Researcher: The target is a plasmid stabilization system protein: MTWLVNFSAQAEKFLKQQRIPKDIIYRLIQKALMKFRGERININLKKLGGVWEGFYRIRKGKVRIMAEFNFDNASVYIEVIDWRGNAYKS

The starting nanobody, numbered sequentially along its chain, is: QVQLQESGGGLVQPGGSLRLSCAASGFTFSGSLMYWVRQAPEKGLEWVSTIRAHNGRTYYKDSVKGRFTVSRDNAKNTLYLQMNSLKPEDAAQYYCAKPNYDGLGRGPSNLENNYRGQGTQVTVSS

Co-folded model of the target and the binder:
Amino acid sequence: MTWLVNFSAQAEKFLKQQRIPKDIIYRLIQKALMKFRGERININLKKLGGVWEGFYRIRKGKVRIMAEFNFDNASVYIEVIDWRGNAYKS
Amino acid sequence: QVQLQESGGGLVQPGGSLRLSCAASGFTFSGSLMYWVRQAPEKGLEWVSTIRAHNGRTYYKDSVKGRFTVSRDNAKNTLYLQMNSLKPEDAAQYYCAKPNYDGLGRGPSNLENNYRGQGTQVTVSS
Repeated sequence: MTWLVNFSAQAEKFLKQQRIPKDIIYRLIQKALMKFRGERININLKKLGGVWEGFYRIRKGKVRIMAEFNFDNASVYIEVIDWRGNAYKS
Repeated sequence: QVQLQESGGGLVQPGGSLRLSCAASGFTFSGSLMYWVRQAPEKGLEWVSTIRAHNGRTYYKDSVKGRFTVSRDNAKNTLYLQMNSLKPEDAAQYYCAKPNYDGLGRGPSNLENNYRGQGTQVTVSS
């Protein structure tokens, strides 16, 4: 089953402005999917609640991704990509 | 600039119903998740309900499930909260909100970094 990855406008803008290739995001999503299938994968993945119920947070270094996985139709929606700190001020 | 204006609050007896509205402007409403929070006197903000933009999915705090329904009308840039079977513990100032996507390290992932309106008061009294 091929997974479709879609990006919010915020996520698209962040990747462009910070010059982060989408391939980095695709690899993190692939790792998350492998972990959901039960594979032993080292990934910083946390289920969120409250305002963000239904979302997972993925972290790599100072980059944080908030995404919703839909297993019924094999799609991932990247709602947010942001920095965890102030290492790169724009 | 982002503007959110809540309305529809009022005084209702326990078991009653109210419909809250939130008029939105200054951003692409159809592309933003939206949510309701509430604040009772001398308490912190409490998340109530969220509705997603891209798939329309809705989520609720456990204590309001089955009684509250969040919805949106993208053509009217309006968010709604239908509140049924109201209880005294539901009395609060209700705010509609959207995430603040601006700022490094303080993006939408910070639950308190949001835009809210002035709020609308819901009072439930016997």

All structures and changes in binding here are computed, not measured.

The first replacement is Y101I in CDR3, where the tyrosine hydrogen-bonds to target E79 and rests against V80. How does it fare?

Modeller: Predicted binding is essentially unchanged, so the starting design remains the baseline. Isoleucine keeps the contact with target V80 but loses the hydrogen bond, and the pose shifts. That bond seems dispensable here.

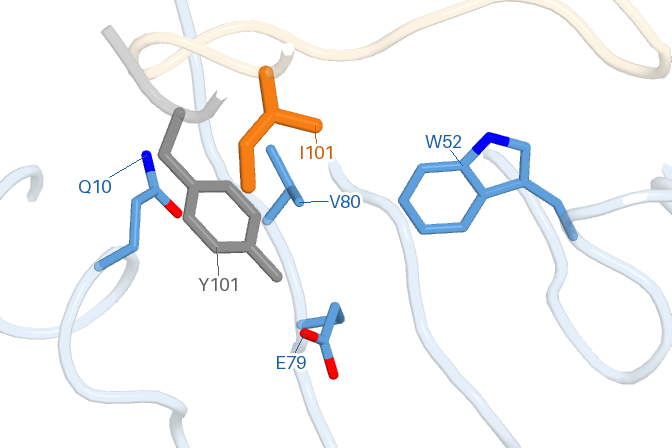
Y101I beside target Q10, W52, E79 and V80, with the old side chain gray, the new one orange and target residues blue. Dashes in these pictures mark polar contacts in a single prediction; the description keeps to bonds found in a majority of the models.

Researcher: What about L33M, G103F and S109D? Binder L33 touches target W52 and E79, and G103 has no stable partner. S109 hydrogen-bonds to target R64 and D82 and lies against R64 and M66.

Modeller: This variant ranks higher and becomes the baseline. In a shifted pose, M33 meets target V51 and W52, F103 meets Y88, and D109 grazes G49 to V51. Binder L104 also reaches target V80. Added nonpolar packing may outweigh the lost hydrogen bonds, though no single replacement can take the credit.

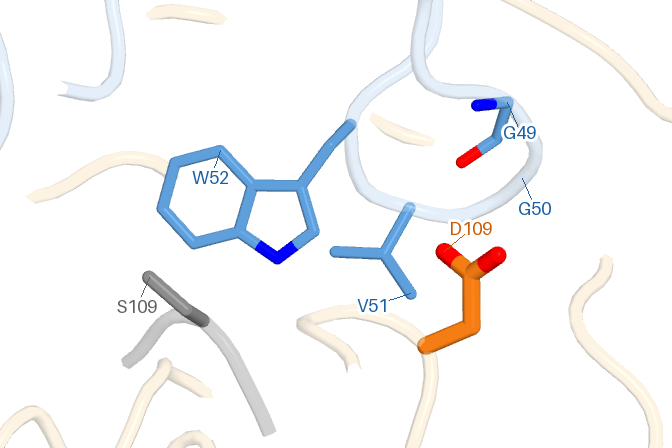
S109D near target G49 to W52, with the old binder laid onto the new pose.

Researcher: Binder R106 leans on target Y88. What does R106W do?

Modeller: It underperforms in silico. Tryptophan finds no lasting contact, perhaps because its rigid ring cannot follow the flexible arginine's path.

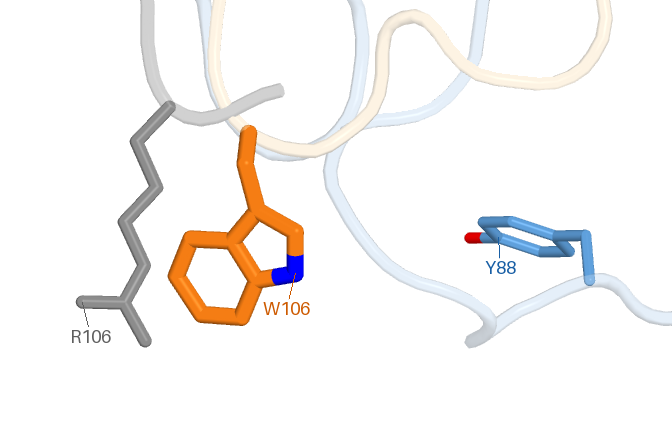
R106W beside target Y88.

Researcher: Next are Y35D, P99L and G105K. Binder Y35 sits against target V51, P99 against W52, and G105 brushes R64.

Modeller: Predicted binding is greatly reduced. D35 and L99 keep those partners, K105 skims target A87, and Y101 gains target Q10. However, binder T50 loses its hydrogen bond to the target's V51 backbone, and Y59 leaves target G54. A carboxylate beside nonpolar valine could be costly, as could losing proline's rigidity.

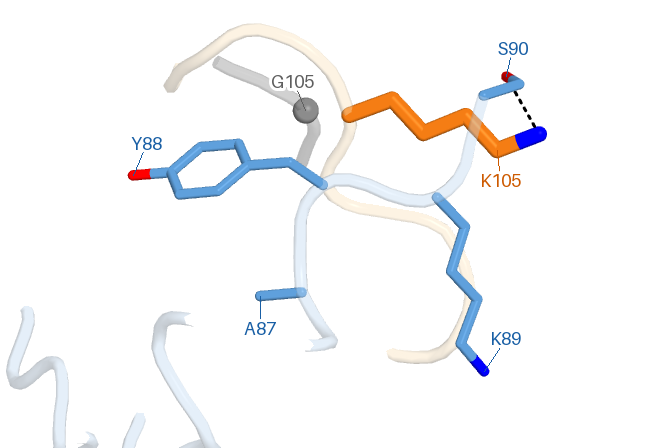
G105K with target A87 to S90.

Researcher: In CDR2, R52 hydrogen-bonds to the backbone of target V51 and E53 and touches F55. And with R52H?

Modeller: The variant outperforms the baseline in silico and replaces it. Histidine keeps the bond to target E53, fits against G54 and F55, and hydrogen-bonds to E68. Binder R57 also gains a salt bridge to E68. A compact polar ring probably suits this spot by reaching both backbone and carboxylate while leaving its neighbours room.

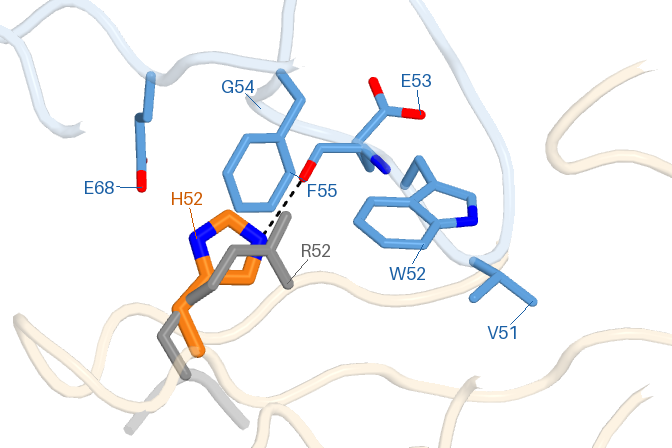
R52H with target V51 to F55 and E68.

Researcher: Nearby, binder H54 hydrogen-bonds to target E68 and presses against it and Y77. How does H54R compare?

Modeller: It ranks lower. Arginine touches and hydrogen-bonds to target Y77 but lets go of E68. Binder Y59 also loses its bond to E68, although H52 gains packing there. The longer side chain appears to unsettle the network around that glutamate.

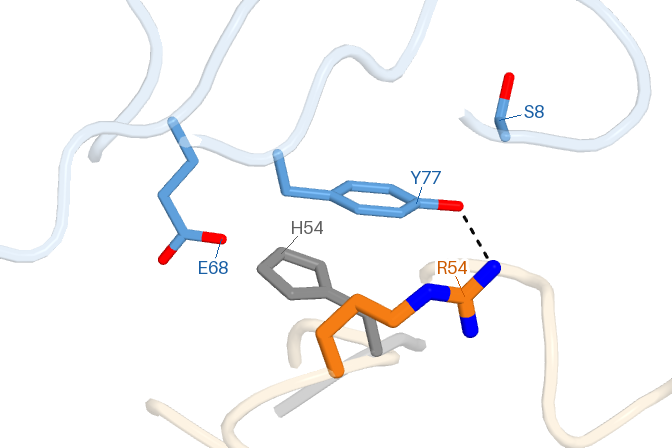
H54R among target S8, E68 and Y77.

Researcher: Consider M33L, H52R and F103N. Binder M33 contacts target V51 and W52, H52 engages E53 to F55 and E68, and F103 now rests on A87.

Modeller: The combination is inferior by the score. L33 retains only target W52, R52 only F55, and N103 just reaches N86. Losing the histidine's hydrogen bonds is a plausible cause, in line with R52H alone.

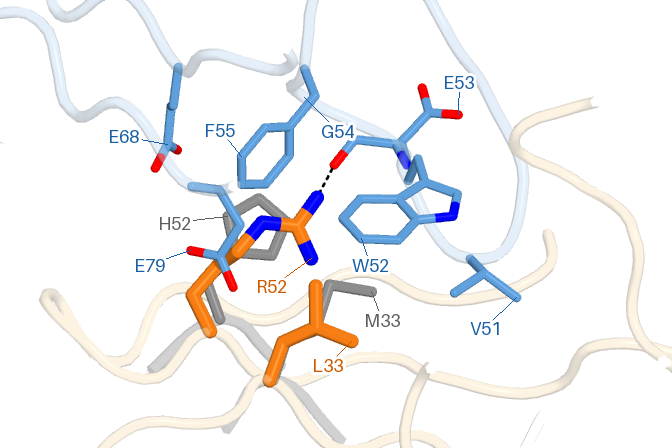
H52R and M33L near target V51 to F55, E68 and E79.

Researcher: Suppose H52R comes with D102S and F103G instead. H52 starts with the same partners, while D102 grazes target Y88 and F103 lies on A87.

Modeller: Predicted binding is reduced. R52 bonds to the target backbone at V51 and E53 and touches F55, but misses G54 and E68. Neither S102 nor G103 holds a contact, though binder P108 gains target M66. Giving up the histidine and phenylalanine contacts may both count.

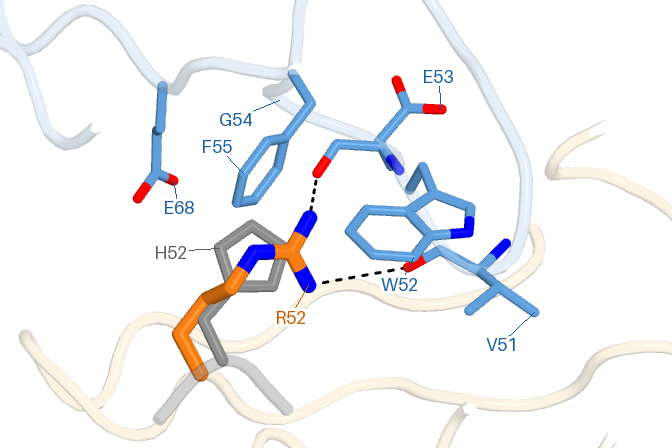
H52R against target V51 to F55 and E68.

Researcher: What of T50E, Y59Q and F103H? Binder T50 hydrogen-bonds to the target's V51 backbone. Y59 covers target E53 and G54 and bonds to E68, and F103 touches A87.

Modeller: This variant ranks far lower. Its placement is too uncertain to read contacts from. One possibility is that a long, charged glutamate cannot fit where threonine meets the target backbone.

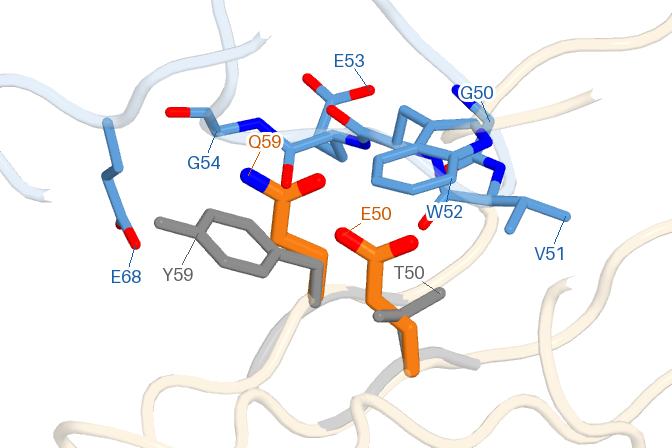
Y59Q and T50E near target G50 to G54 and E68, with the variant laid onto the earlier design's pose.

Researcher: Now take Y59P, F103S and L104I. Y59 and F103 have those same contacts, and L104 nestles against target W52 and V80.

Modeller: It underperforms in silico. The pose moves: P59 keeps only target E53, S103 has no stable partner, and I104 meets target M66 and V80. Binder R57, Y101 and P108 gain contacts, but H52 loses its hydrogen bonds and its packing against target G54. Proline may distort the strand supporting CDR2.

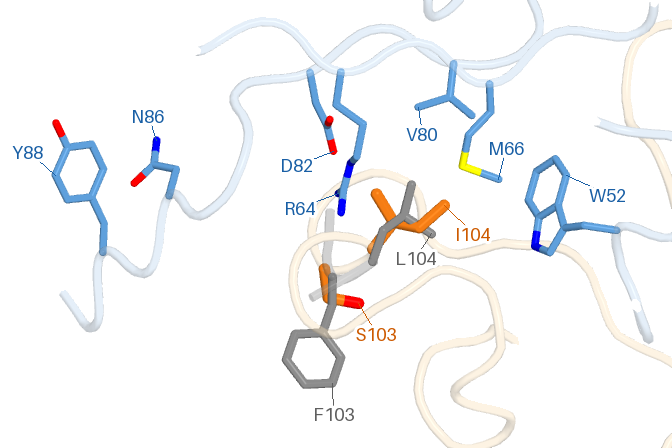
L104I and F103S with target W52, M66, V80 and Y88.

Researcher: And Y59G, Y101V and P108S? Binder Y59 contacts target E53, G54 and E68. Y101 bonds to target E79 and touches V80, while P108 sits on W52.

Modeller: Predicted binding is sharply reduced, and no reliable pose emerges. Since Y101I was tolerated earlier, I suspect the loss of packing and stiffness at binder positions 59 and 108, but the effects aren't separated.

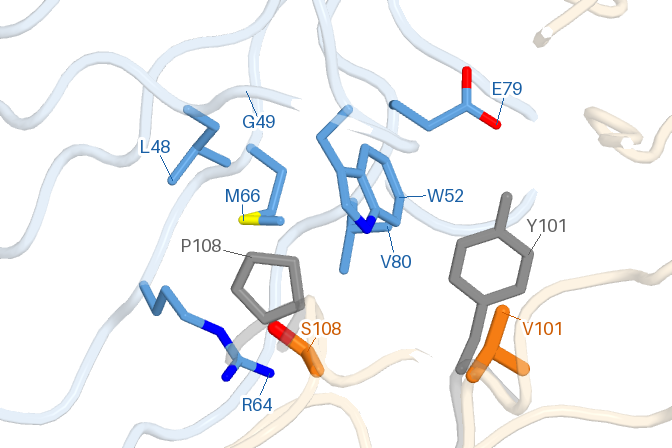
Y101V and P108S near target W52, M66, E79 and V80.

Researcher: How about H52R, H54N and N113M? Both histidines bond to target E68, with H52 also on E53 to F55 and H54 on Y77. Binder N113 has no regular contact.

Modeller: By the score, it is far inferior. R52 touches target F55 and forms a salt bridge with E68, but the E53 backbone bond is gone. N54 keeps only target Y77, and M113 remains unengaged. A salt bridge apparently cannot stand in for the histidines' hydrogen bonds.

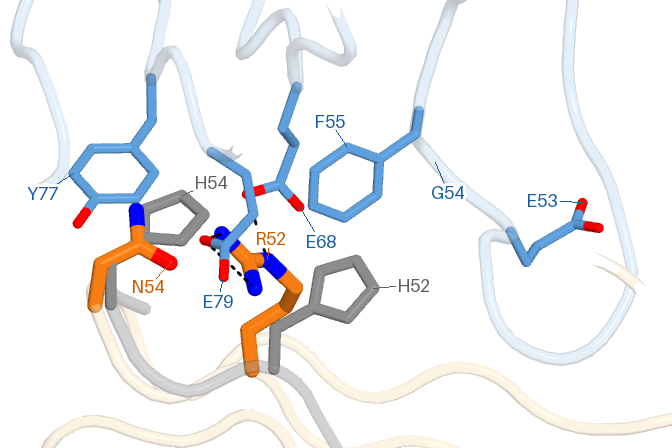
H52R and H54N with target E53 to F55, E68 and Y77.

Researcher: Then come G31E, M33L and D102S. Binder G31 lacks a stable partner, M33 lies against target V51 and W52, and D102 brushes Y88.

Modeller: Predicted binding is improved, making this the baseline. E31 skims target A9 and E79, L33 fits against W52 and F55, and S102 holds no contact. Binder T50 and L111 gain packing against target V51. A snugger hydrophobic fit may explain it, although M33L and D102S each also appeared in lower-ranking variants.

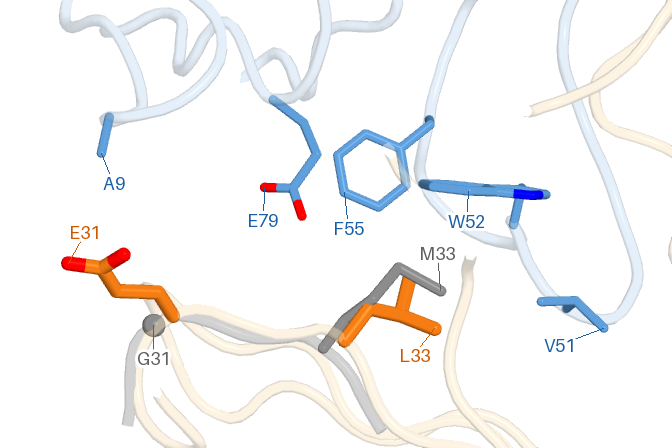
M33L and G31E with target A9, V51, W52, F55 and E79.

Researcher: From there, what happens with H52N, H54M and N113E? H52 still engages target E53 to F55 and E68, H54 engages E68 and Y77, and binder N113 is free.

Modeller: The variant underperforms badly in silico. N52 keeps just the bond to target E68, while M54 and E113 find no partner. Binder N55 loses its bond to E68 and L111 leaves target V51. New contacts from R57 to target N70 and Y59 to E68 seem unable to offset the disruption in CDR2.

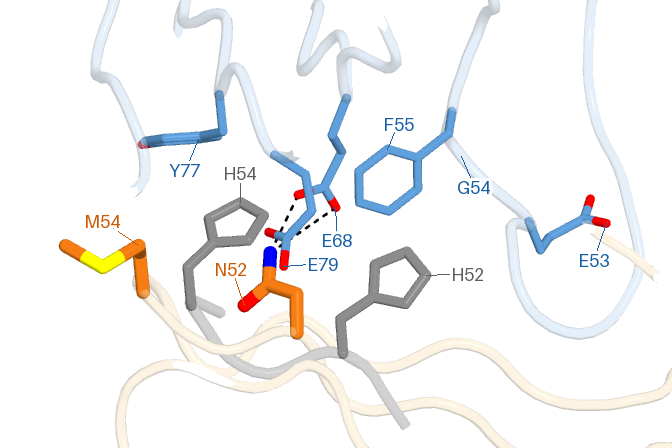
H52N and H54M near target E53 to F55, E68 and Y77.

Researcher: What about H52R, F103G and N113G? H52 and N113 start as before, and F103 now only grazes target Y88 and K89.

Modeller: That ranks much lower. R52 retains the target's E53 backbone and F55 but not G54 or E68, and neither glycine holds a contact. Binder H54 also loses E68, and T50 its packing against target V51. Weaker engagement of E68 is again a likely contributor.

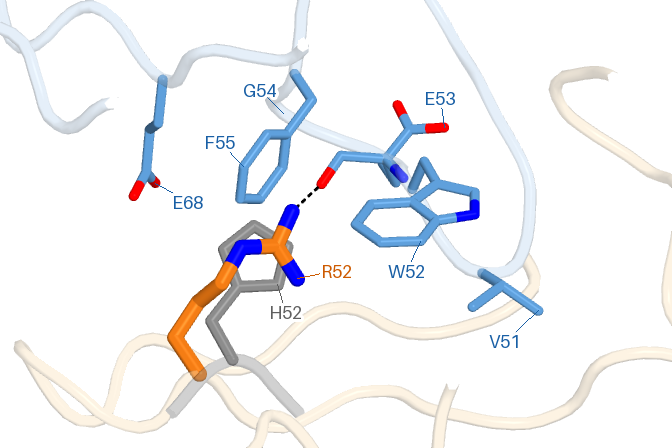
H52R alongside target V51 to F55 and E68.

Researcher: Take L33D, T50L and F103L. Binder L33 rests on target W52 and F55, T50 touches V51 and bonds to its backbone, and F103 skims Y88 and K89.

Modeller: Predicted binding is heavily reduced, with no trustworthy pose to inspect. Chemically, aspartate would bring a charge to an aromatic patch, and leucine lacks threonine's hydrogen-bonding hydroxyl. Either could matter.

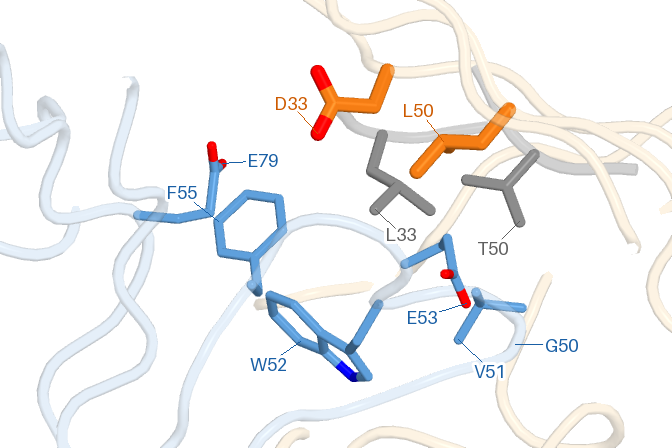
L33D and T50L near target V51, W52 and F55.

Researcher: And E31D, F103S and G107E? Binder E31 lightly contacts target A9 and E79, F103 does likewise with Y88 and K89, and G107 has no settled partner.

Modeller: The ranking is about level, so the baseline stays. D31 keeps the same glancing contacts, S103 brushes target K89, and E107 is unengaged, while binder L111 loses target V51. These peripheral positions seem tolerant in this design.

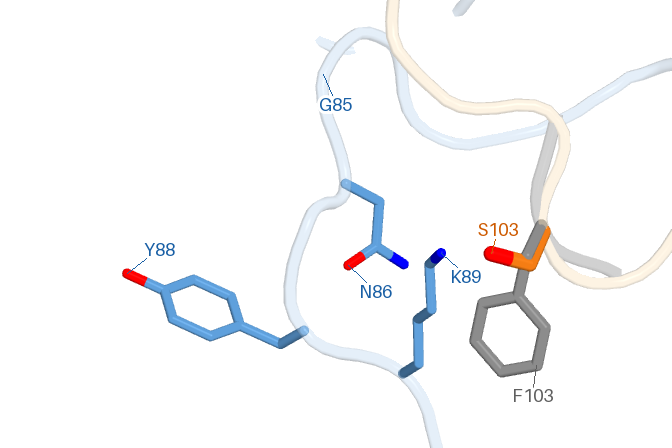
F103S beside target G85, N86, Y88 and K89.

Researcher: How do H52N, Y59F and S102Q fare? H52 bonds to the target's E53 backbone and E68 and touches G54 and F55. Y59 now simply lies on target E53 and G54, and binder S102 is free.

Modeller: They rank lower. N52 keeps target F55 and E68 but loses E53 and G54. F59 preserves the tyrosine's packing, and Q102 stays free. Binder R57 gains target N70 as L111 loses V51. Asparagine is probably too small to span the histidine's partners.

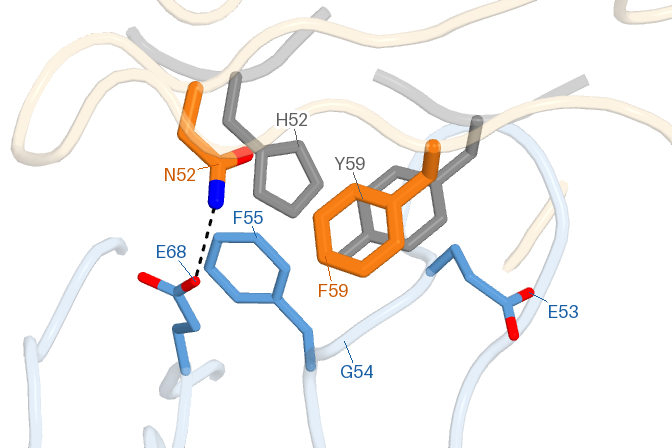
H52N and Y59F with target E53, G54, F55 and E68.

Researcher: Which design comes out best overall?

Modeller: The baseline carrying G31E, R52H, D102S, G103F and S109D, with position 33 back to leucine. It ranks far higher than the start, and its modelled interface is confident: QVQLQESGGGLVQPGGSLRLSCAASGFTFSESLMYWVRQAPEKGLEWVSTIHAHNGRTYYKDSVKGRFTVSRDNAKNTLYLQMNSLKPEDAAQYYCAKPNYSFLGRGPDNLENNYRGQGTQVTVSS

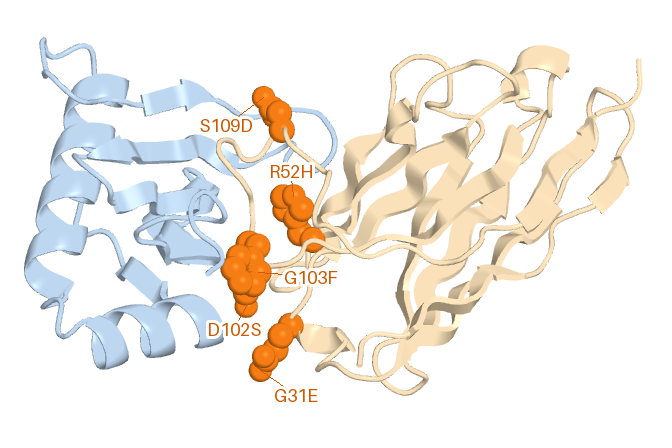
The final complex, with the target pale blue, the binder pale orange and side chains that differ from the start as orange spheres.

Researcher: So what does this target want from a binder?

Modeller: The predictions favor polar partners around target E68, supplied by binder H52, H54, N55 and R57. The histidines have the clearest support, each outranking arginine in a single replacement. H52 also bonds to the target's E53 backbone, and every variant that removes it ranks lower.

They also favor nonpolar cover for target V51, W52 and F55, from binder L33, Y35, W47, P99, P108 and L111. Alongside, a small hydrogen-bonding threonine at binder position 50 and an aromatic ring at 59 appear to suit the target loop, though that evidence comes from combined replacements.

In CDR3, Y101 and L104 cover target V80, and a hydrophobic side chain may suffice at 101. Binder D109 forms a salt bridge with target K46, while the backbones of G105 and R106 bond to target R64 and R59. Positions 31, 103 and 107 look more forgiving.

The predictions disfavor tryptophan at binder position 106, and combinations that put acids at 33 or 35, enlarge 50 or strip the ring from 59. Most consistently, they disfavor giving up the histidines at 52 and 54.